Student: The target is the Clp protease adapter protein ClpS from Bacteroidales: MPQYKEQEGTGSKTRVKDEEPDMYDVVMLNDDFTTMDFVVEVLRTVFFHNQPAAERIMLAIHKKGQSVVGTYTLDIAESKQHKAMQMAQAEGFPLRVKVQPHKG

The starting binder is a nanobody, numbered sequentially along its chain: QVQLQESGGGSVQAGGSLRLSCVASGSISSIKDMDWYRQAPGKQRELVAGIINGVIPFYGDFVKGRFTISRDNAKNTVYLQMDSLKPEDTAVYYCAAEVLEDEYGPEVYWGHGTQVTVSS

A model of the two together, with the target as the first chain:
Amino acid sequence: MPQYKEQEGTGSKTRVKDEEPDMYDVVMLNDDFTTMDFVVEVLRTVFFHNQPAAERIMLAIHKKGQSVVGTYTLDIAESKQHKAMQMAQAEGFPLRVKVQPHKG
Amino acid sequence: QVQLQESGGGSVQAGGSLRLSCVASGSISSIKDMDWYRQAPGKQRELVAGIINGVIPFYGDFVKGRFTISRDNAKNTVYLQMDSLKPEDTAVYYCAAEVLEDEYGPEVYWGHGTQVTVSS
Repeated sequence: MPQYKEQEGTGSKTRVKDEEPDMYDVVMLNDDFTTMDFVVEVLRTVFFHNQPAAERIMLAIHKKGQSVVGTYTLDIAESKQHKAMQMAQAEGFPLRVKVQPHKG
Repeated sequence: QVQLQESGGGSVQAGGSLRLSCVASGSISSIKDMDWYRQAPGKQRELVAGIINGVIPFYGDFVKGRFTISRDNAKNTVYLQMDSLKPEDTAVYYCAAEVLEDEYGPEVYWGHGTQVTVSS
């Protein structure tokens, strides 16, 4: 259980921290060998897009050469990158996935 | 809200075994994924294991077949069986649950963590 039930103080010099964590884009790159159906499967199972959204993103990757597939904190973005690339490696696909700072 | 509670950590000698558990409660139907991470002092938190789409286990490269993730859906619990432990496995192990929220995108909830210490 998160222990975040405490009241924040008021009227003192200590401010409630409202910094947002740095966010990172996960970017999936097009290649000539990874199948469209496999890309959709990864988008649905690793990135949790529904079928219509996954198909639109897959087409964007194909047409534009790459697309952002999700935005997360660094540790989660790297986890998602690893999951996607491990799935691709298991199927023999050369899918590349990169993590880069998100520009707000 | 989702709450996660890890248990099963402790101290063991190198070559020993531990089994970690993470029990989820609260709005558990919204959980899309549950993973294990670890963080050693002064290091970045890193993925240890997870289960893709409830079916496909995956592991960080450092695991090299030594750990096994499993899930008991009836108990909303994910397990990490850790065998052949090495001193470099010493870390706080965290359970993480990814929840898909439409308004603010996906959110990740973290457990409190459980310490694993492996002696030479």

Where do they meet?

Tutor: On a mostly helical face of the target, running from L74 to M87, with T45 and the loop residue F48 alongside. Every structure and outcome here is computed, with nothing measured.

The binder's D33, D35 and E98 form salt bridges with the target's K80 or K83. In CDR2, I52 and F58 lie against target K83 and its neighbors. Framework residues also contribute: Y37 hydrogen-bonds to target S79, Q44 to E78, and R45 pairs with D75.

Student: What happens with K32E, D33N and I52P together?

Tutor: The mutant ranks far worse than the start and has no reliable docking position. Binder K32 and D33 touched target F48, D33 paired with K83, and I52 met T45, K83 and M87. Losing that salt bridge's charge or constraining CDR2 with proline could hurt, but the swaps cannot be separated.

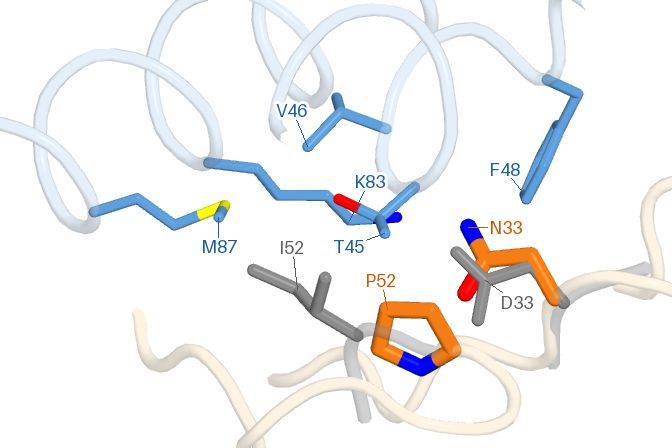
I52P and D33N, overlaid on the earlier pose near target T45, F48, K83 and M87, with old side chains gray, new ones orange and target residues blue. These views use one predicted model apiece and draw its polar contacts as dashes; only those that persist from model to model count as bonds in the text.

Student: And D35E with Y59F?

Tutor: This pair ranks worse, and its placement is uncertain. Binder D35 paired with target K83, while Y59 only grazed H82 and Q86. Glutamate keeps the charge but may overshoot, though Y59's missing hydroxyl could matter instead.

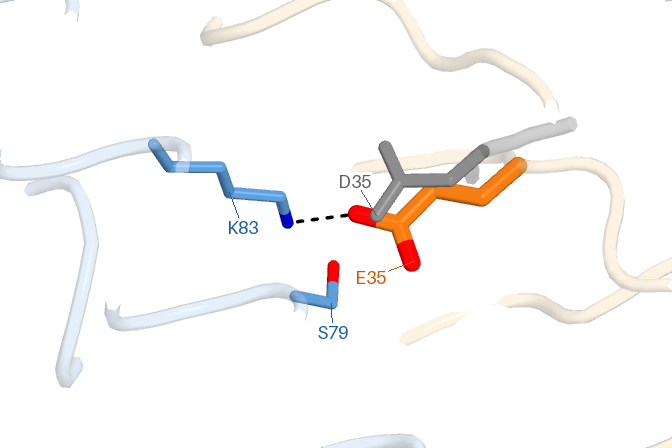
D35E beside target S79 and K83.

Student: What about D33E, in CDR1?

Tutor: It is predicted to boost binding greatly and becomes the best design so far. Aspartate reached target K83; glutamate, one carbon longer, reaches K80 as well and still touches F48. That reach plausibly explains the gain. The binder also shifts, bringing its L47 to target K83 and F58 to M87, while I52 trades K83 and M87 for F48.

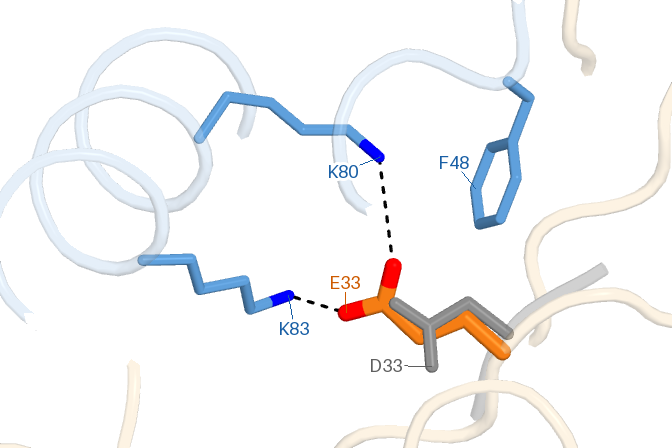
D33E with target F48, K80 and K83.

Student: How do P57L and E101Q fare on top of that?

Tutor: They rank higher, so both are carried forward. Neither binder position had a lasting contact, and now L57 just brushes target Q86. As the pose moves, binder Y59 gains a backbone hydrogen bond to Q86 and P106 leaves target Y72. Removing proline may let CDR2 settle differently, but neither swap is tested alone.

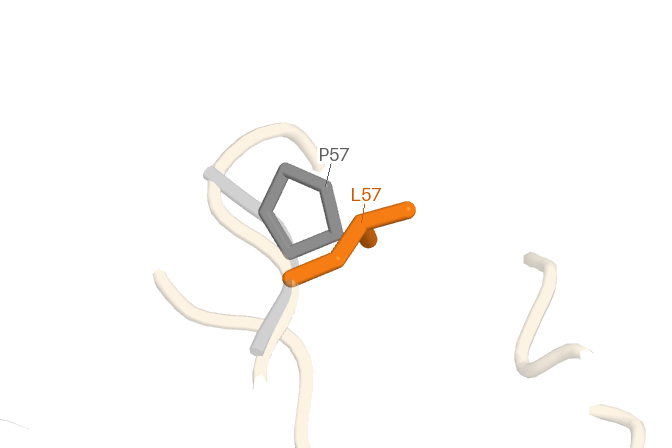
P57L, with no target residue near enough to draw.

Student: Suppose we add F58W, L100F and Y104R.

Tutor: Expect a much weaker binder than the best design so far. W58 keeps phenylalanine's contacts with target K83, Q86 and M87 and adds V46. However, F100 nearly loses the F48 contact that leucine made, and binder Y59's bond to Q86 disappears. Position 104 stays off the target. The bulkier rings may displace the binder.

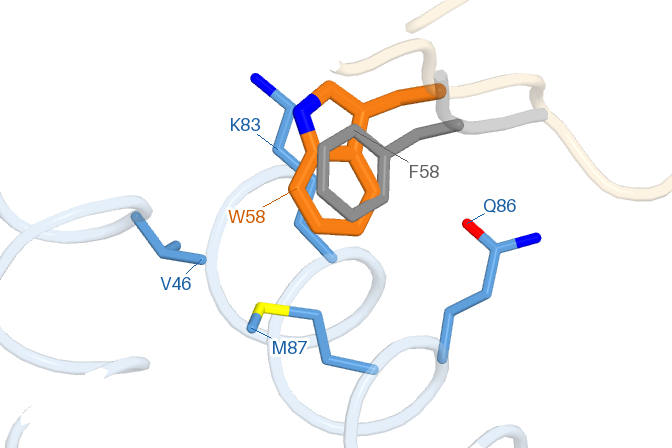
F58W with target V46, K83, Q86 and M87.

Student: What do F58H, Y59T and E98Q do?

Tutor: They are predicted to be very damaging, with no dependable pose. Binder F58 covered target K83, Q86 and M87, Y59's backbone bonded to H82 and Q86, and E98 touched F48 and paired with K80. Histidine is more polar and glutamine lacks the charge, so several causes are plausible.

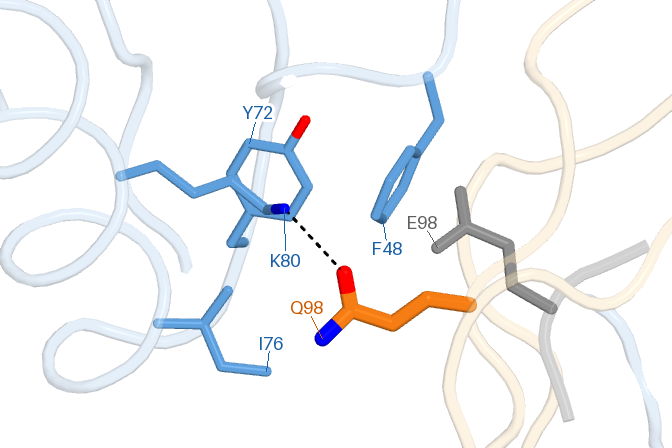
E98Q near target F48, Y72, I76 and K80.

Student: How about P106A, in CDR3?

Tutor: It is predicted to be tolerated, ranking about the same, and is not kept. Neither proline nor alanine holds a contact here. A shift brings binder I56 against target T45 without a clear benefit.

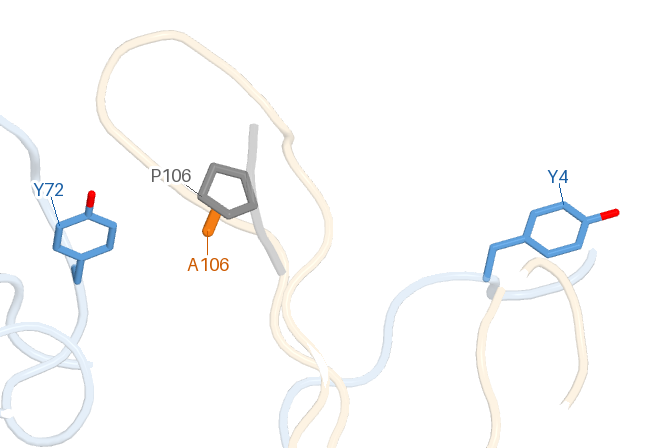
P106A near target Y4 and Y72.

Student: And Y59F with L100F?

Tutor: This mutant ranks far lower and cannot be placed reliably. Binder L100 rested against target F48, and Y59 bonded to H82 and Q86 through its backbone, which phenylalanine retains. Each swap has appeared in an earlier lower-ranking mutant, so either could be responsible.

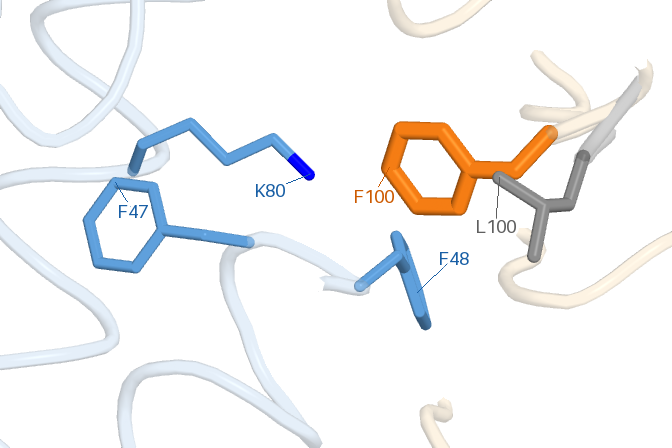
L100F, overlaid on the earlier pose, near target F47, F48 and K80.

Student: What does Y104W do alone?

Tutor: It is predicted to diminish binding sharply. The pose shifts, yet neither ring at this CDR3 position makes a sustained contact with the target. The contacts do not explain the result.

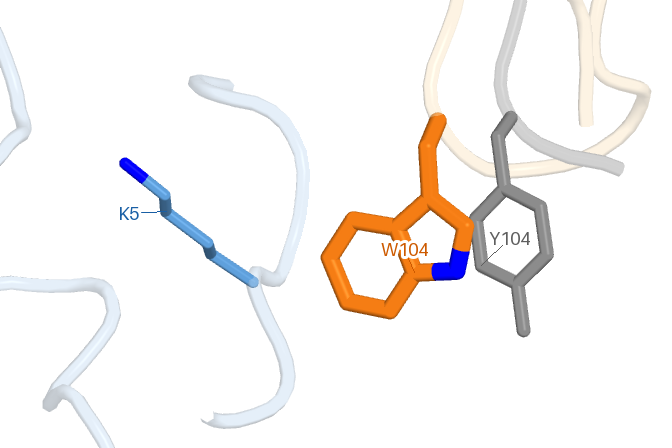
Y104W near target K5.

Student: And Y59S alone?

Tutor: It ranks far worse, with no trustworthy pose. Serine could in principle make the same backbone bonds to target H82 and Q86, which suggests that tyrosine's side chain helps hold that stretch of the binder in position.

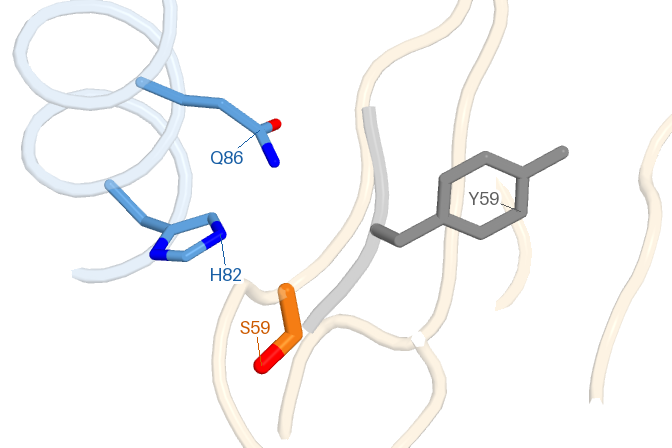
Y59S, overlaid on the earlier pose, beside target H82 and Q86.

Student: What about F58H, V108I and Y109L?

Tutor: The expected result is a far weaker binder, and its docking is unresolved. Binder V108 touched target I76, while Y109 had no regular partner. Histidine may poorly replace F58 against target M87 and the hydrocarbon stem of K83, but its effect is not isolated.

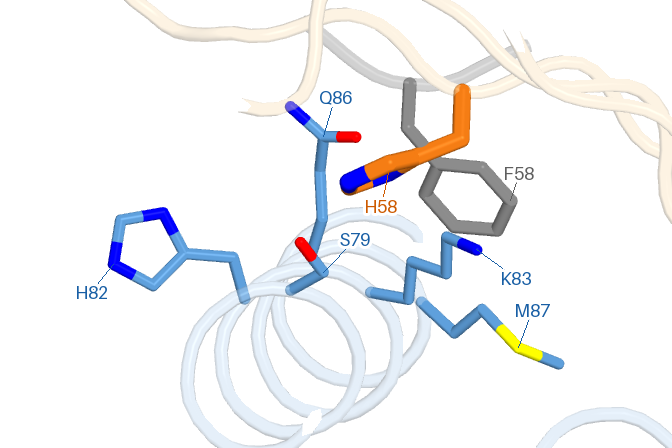
F58H near target S79, H82, K83, Q86 and M87.

Student: How does E98D fare with Y104G and V108I?

Tutor: The combination ranks much lower, again without a settled pose. Aspartate shortens the binder's reach toward target F48 and K80, and isoleucine adds bulk at I76. Either might matter, as might glycine's flexibility at 104, where there was no contact to lose.

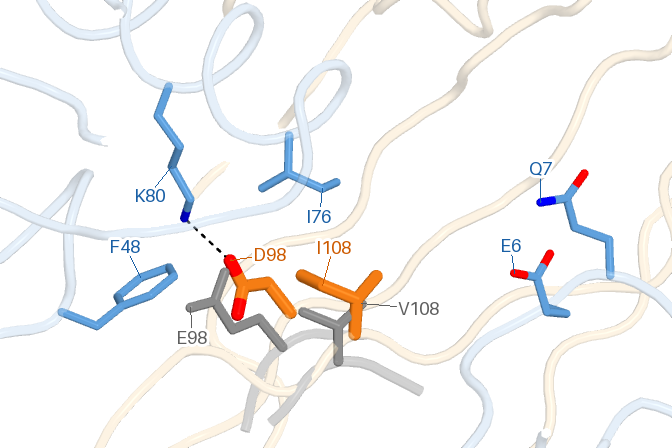
E98D and V108I near target F48, I76 and K80.

Student: And the consecutive swaps Y104G, G105K and P106A?

Tutor: The rank is essentially unchanged, so they are left out. This previously detached stretch of CDR3 now meets the target: G104 forms a backbone hydrogen bond with T71, K105 skims T71 and Y72, and A106 touches Y72. Binder I56 and E103 also reach target T45 and H49, respectively. Added contacts need not raise the rank.

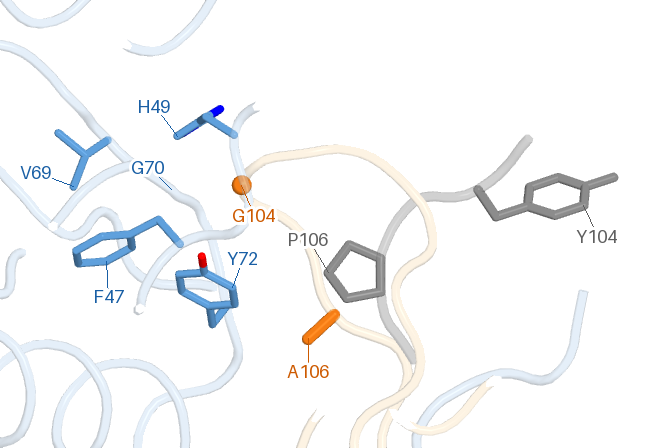
Y104G and P106A, with the old binder overlaid on the new pose, near target F47, H49, V69, G70 and Y72.

Student: What happens with I56Y, in CDR2?

Tutor: It is predicted to be advantageous, making this the best design so far. Isoleucine had no stable contact. Tyrosine lies against target T45 and M87 and hydrogen-bonds to E41, while binder I52 gains T45. A long ring with a polar tip seems to suit a nonpolar patch bordered by an acid.

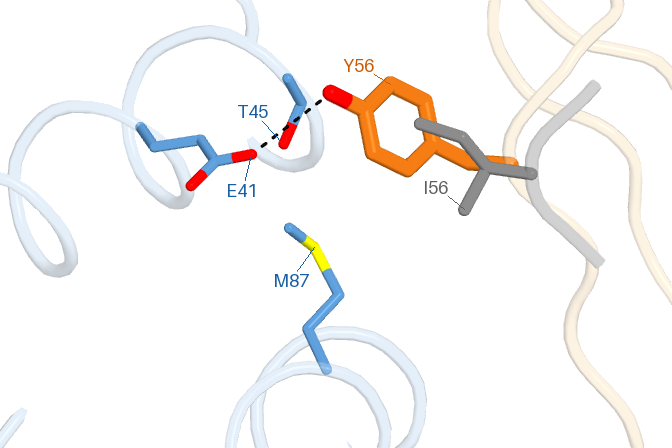
I56Y with target E41, T45 and M87.

Student: With Y56 in place, what about E98D, L100Y and Y104Q?

Tutor: That mutant ranks worse. D98 keeps the salt bridge to target K80 but loses F48, which position 100 still touches as tyrosine. Position 104 remains unengaged, and binder Q44 regains its bond to target E78. The shorter acid or the larger ring could be the cost.

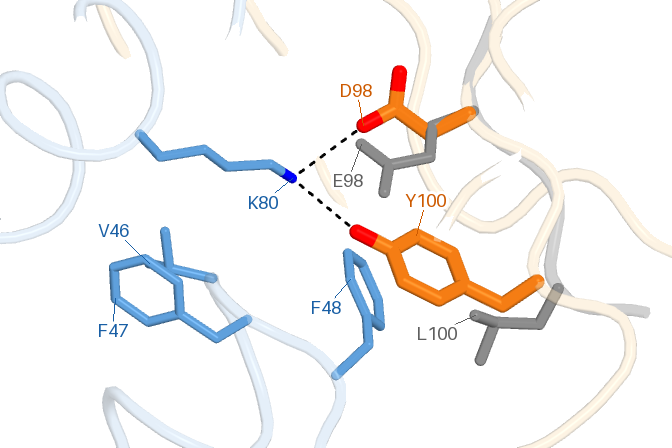
E98D and L100Y near target V46, F47, F48 and K80.

Student: And L100M by itself?

Tutor: It is predicted to be tolerated, with no real change in rank, and is not adopted. Methionine meets target F48 as leucine did, consistent with their similar size and nonpolar character.

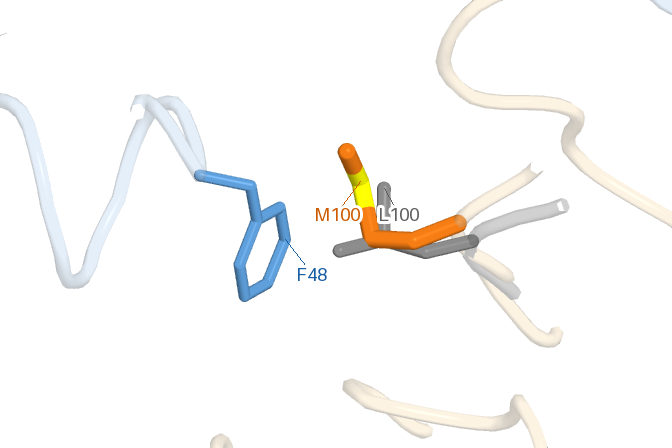
L100M beside target F48.

Student: What does Y109K do?

Tutor: It ranks about level, so tyrosine stays. In the best design so far, binder Y109 touches target Q7. Lysine gives that up, and a shift separates binder I52 from target V46. Both contacts appear dispensable.

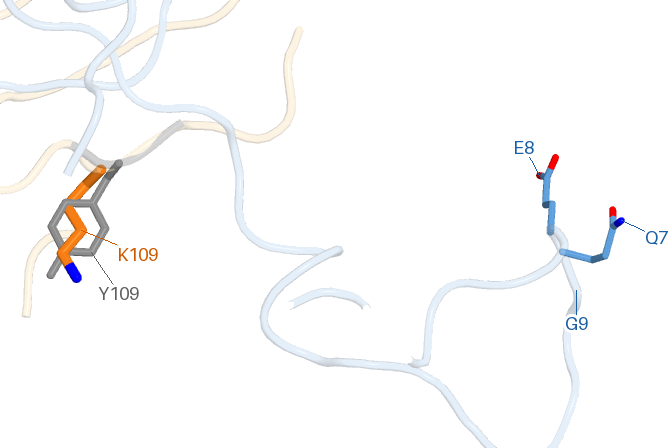
Y109K near target Q7, E8 and G9.

Student: How about I52N, L100G and Y104G?

Tutor: This is expected to be a stronger binder, and all three are kept. I52 touched target T45, V46 and F48, whereas asparagine only grazes T45. G100 nearly lets go of F48, and position 104 still has no partner. The binder shifts: E98 adds a salt bridge to target K83, Y56 settles against E41, and Q44 bonds to E78, while E33 loses K80 and F58 loses Q86. Trimming bulk may permit this arrangement, though no single swap can take the credit.

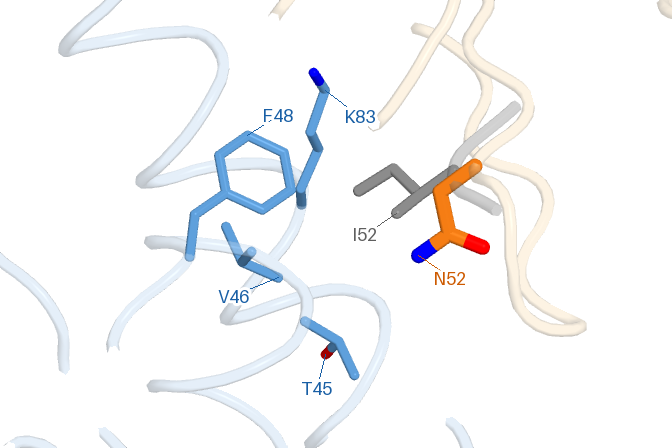
I52N near target T45, V46, F48 and K83.

Student: Which design comes out best overall?

Tutor: That one. It carries D33E, I52N, I56Y, P57L, L100G, E101Q and Y104G, ranks far better than the start, and has a confidently predicted interface.

Its sequence is: QVQLQESGGGSVQAGGSLRLSCVASGSISSIKEMDWYRQAPGKQRELVAGINNGVYLFYGDFVKGRFTISRDNAKNTVYLQMDSLKPEDTAVYYCAAEVGQDEGGPEVYWGHGTQVTVSS

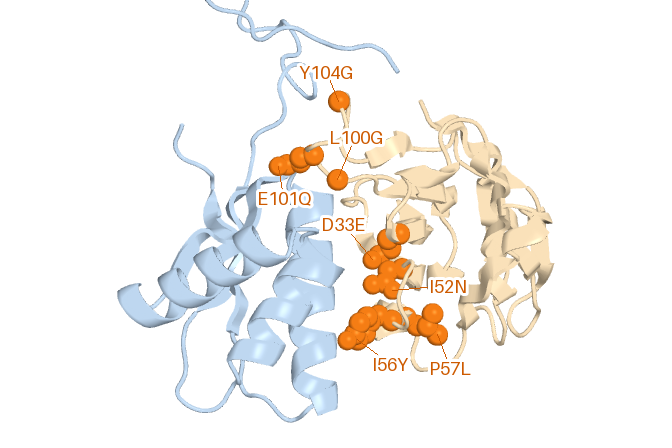
The final complex, with the target pale blue, the binder pale orange and side chains that differ from the start as orange spheres.

Student: So what does this target want from a binder?

Tutor: The predictions favor acids around its lysines: binder E33, D35 and E98 all pair with target K83, and E98 also reaches K80. Glutamate outranks aspartate at 33, while mutants that lengthen 35, or shorten or neutralize 98, rank lower, always alongside other swaps.

They also favor aromatics in CDR2: Y56 across target E41, T45 and M87, F58 against K83 and M87, and Y59 with its backbone bonded to H82 and Q86. Binder Y37, Q44 and R45 supply polar partners for target S79, E78 and D75, while L47 lies against S79 and K83, and V108 and W110 cover I76.

The clearest things to avoid are serine at binder position 59 and tryptophan at 104. Replacing F58 or putting a ring at 100 also looks unfavorable, though only in combinations. Position 100, beside target F48, accepts leucine or methionine, and is glycine in the highest-ranking design.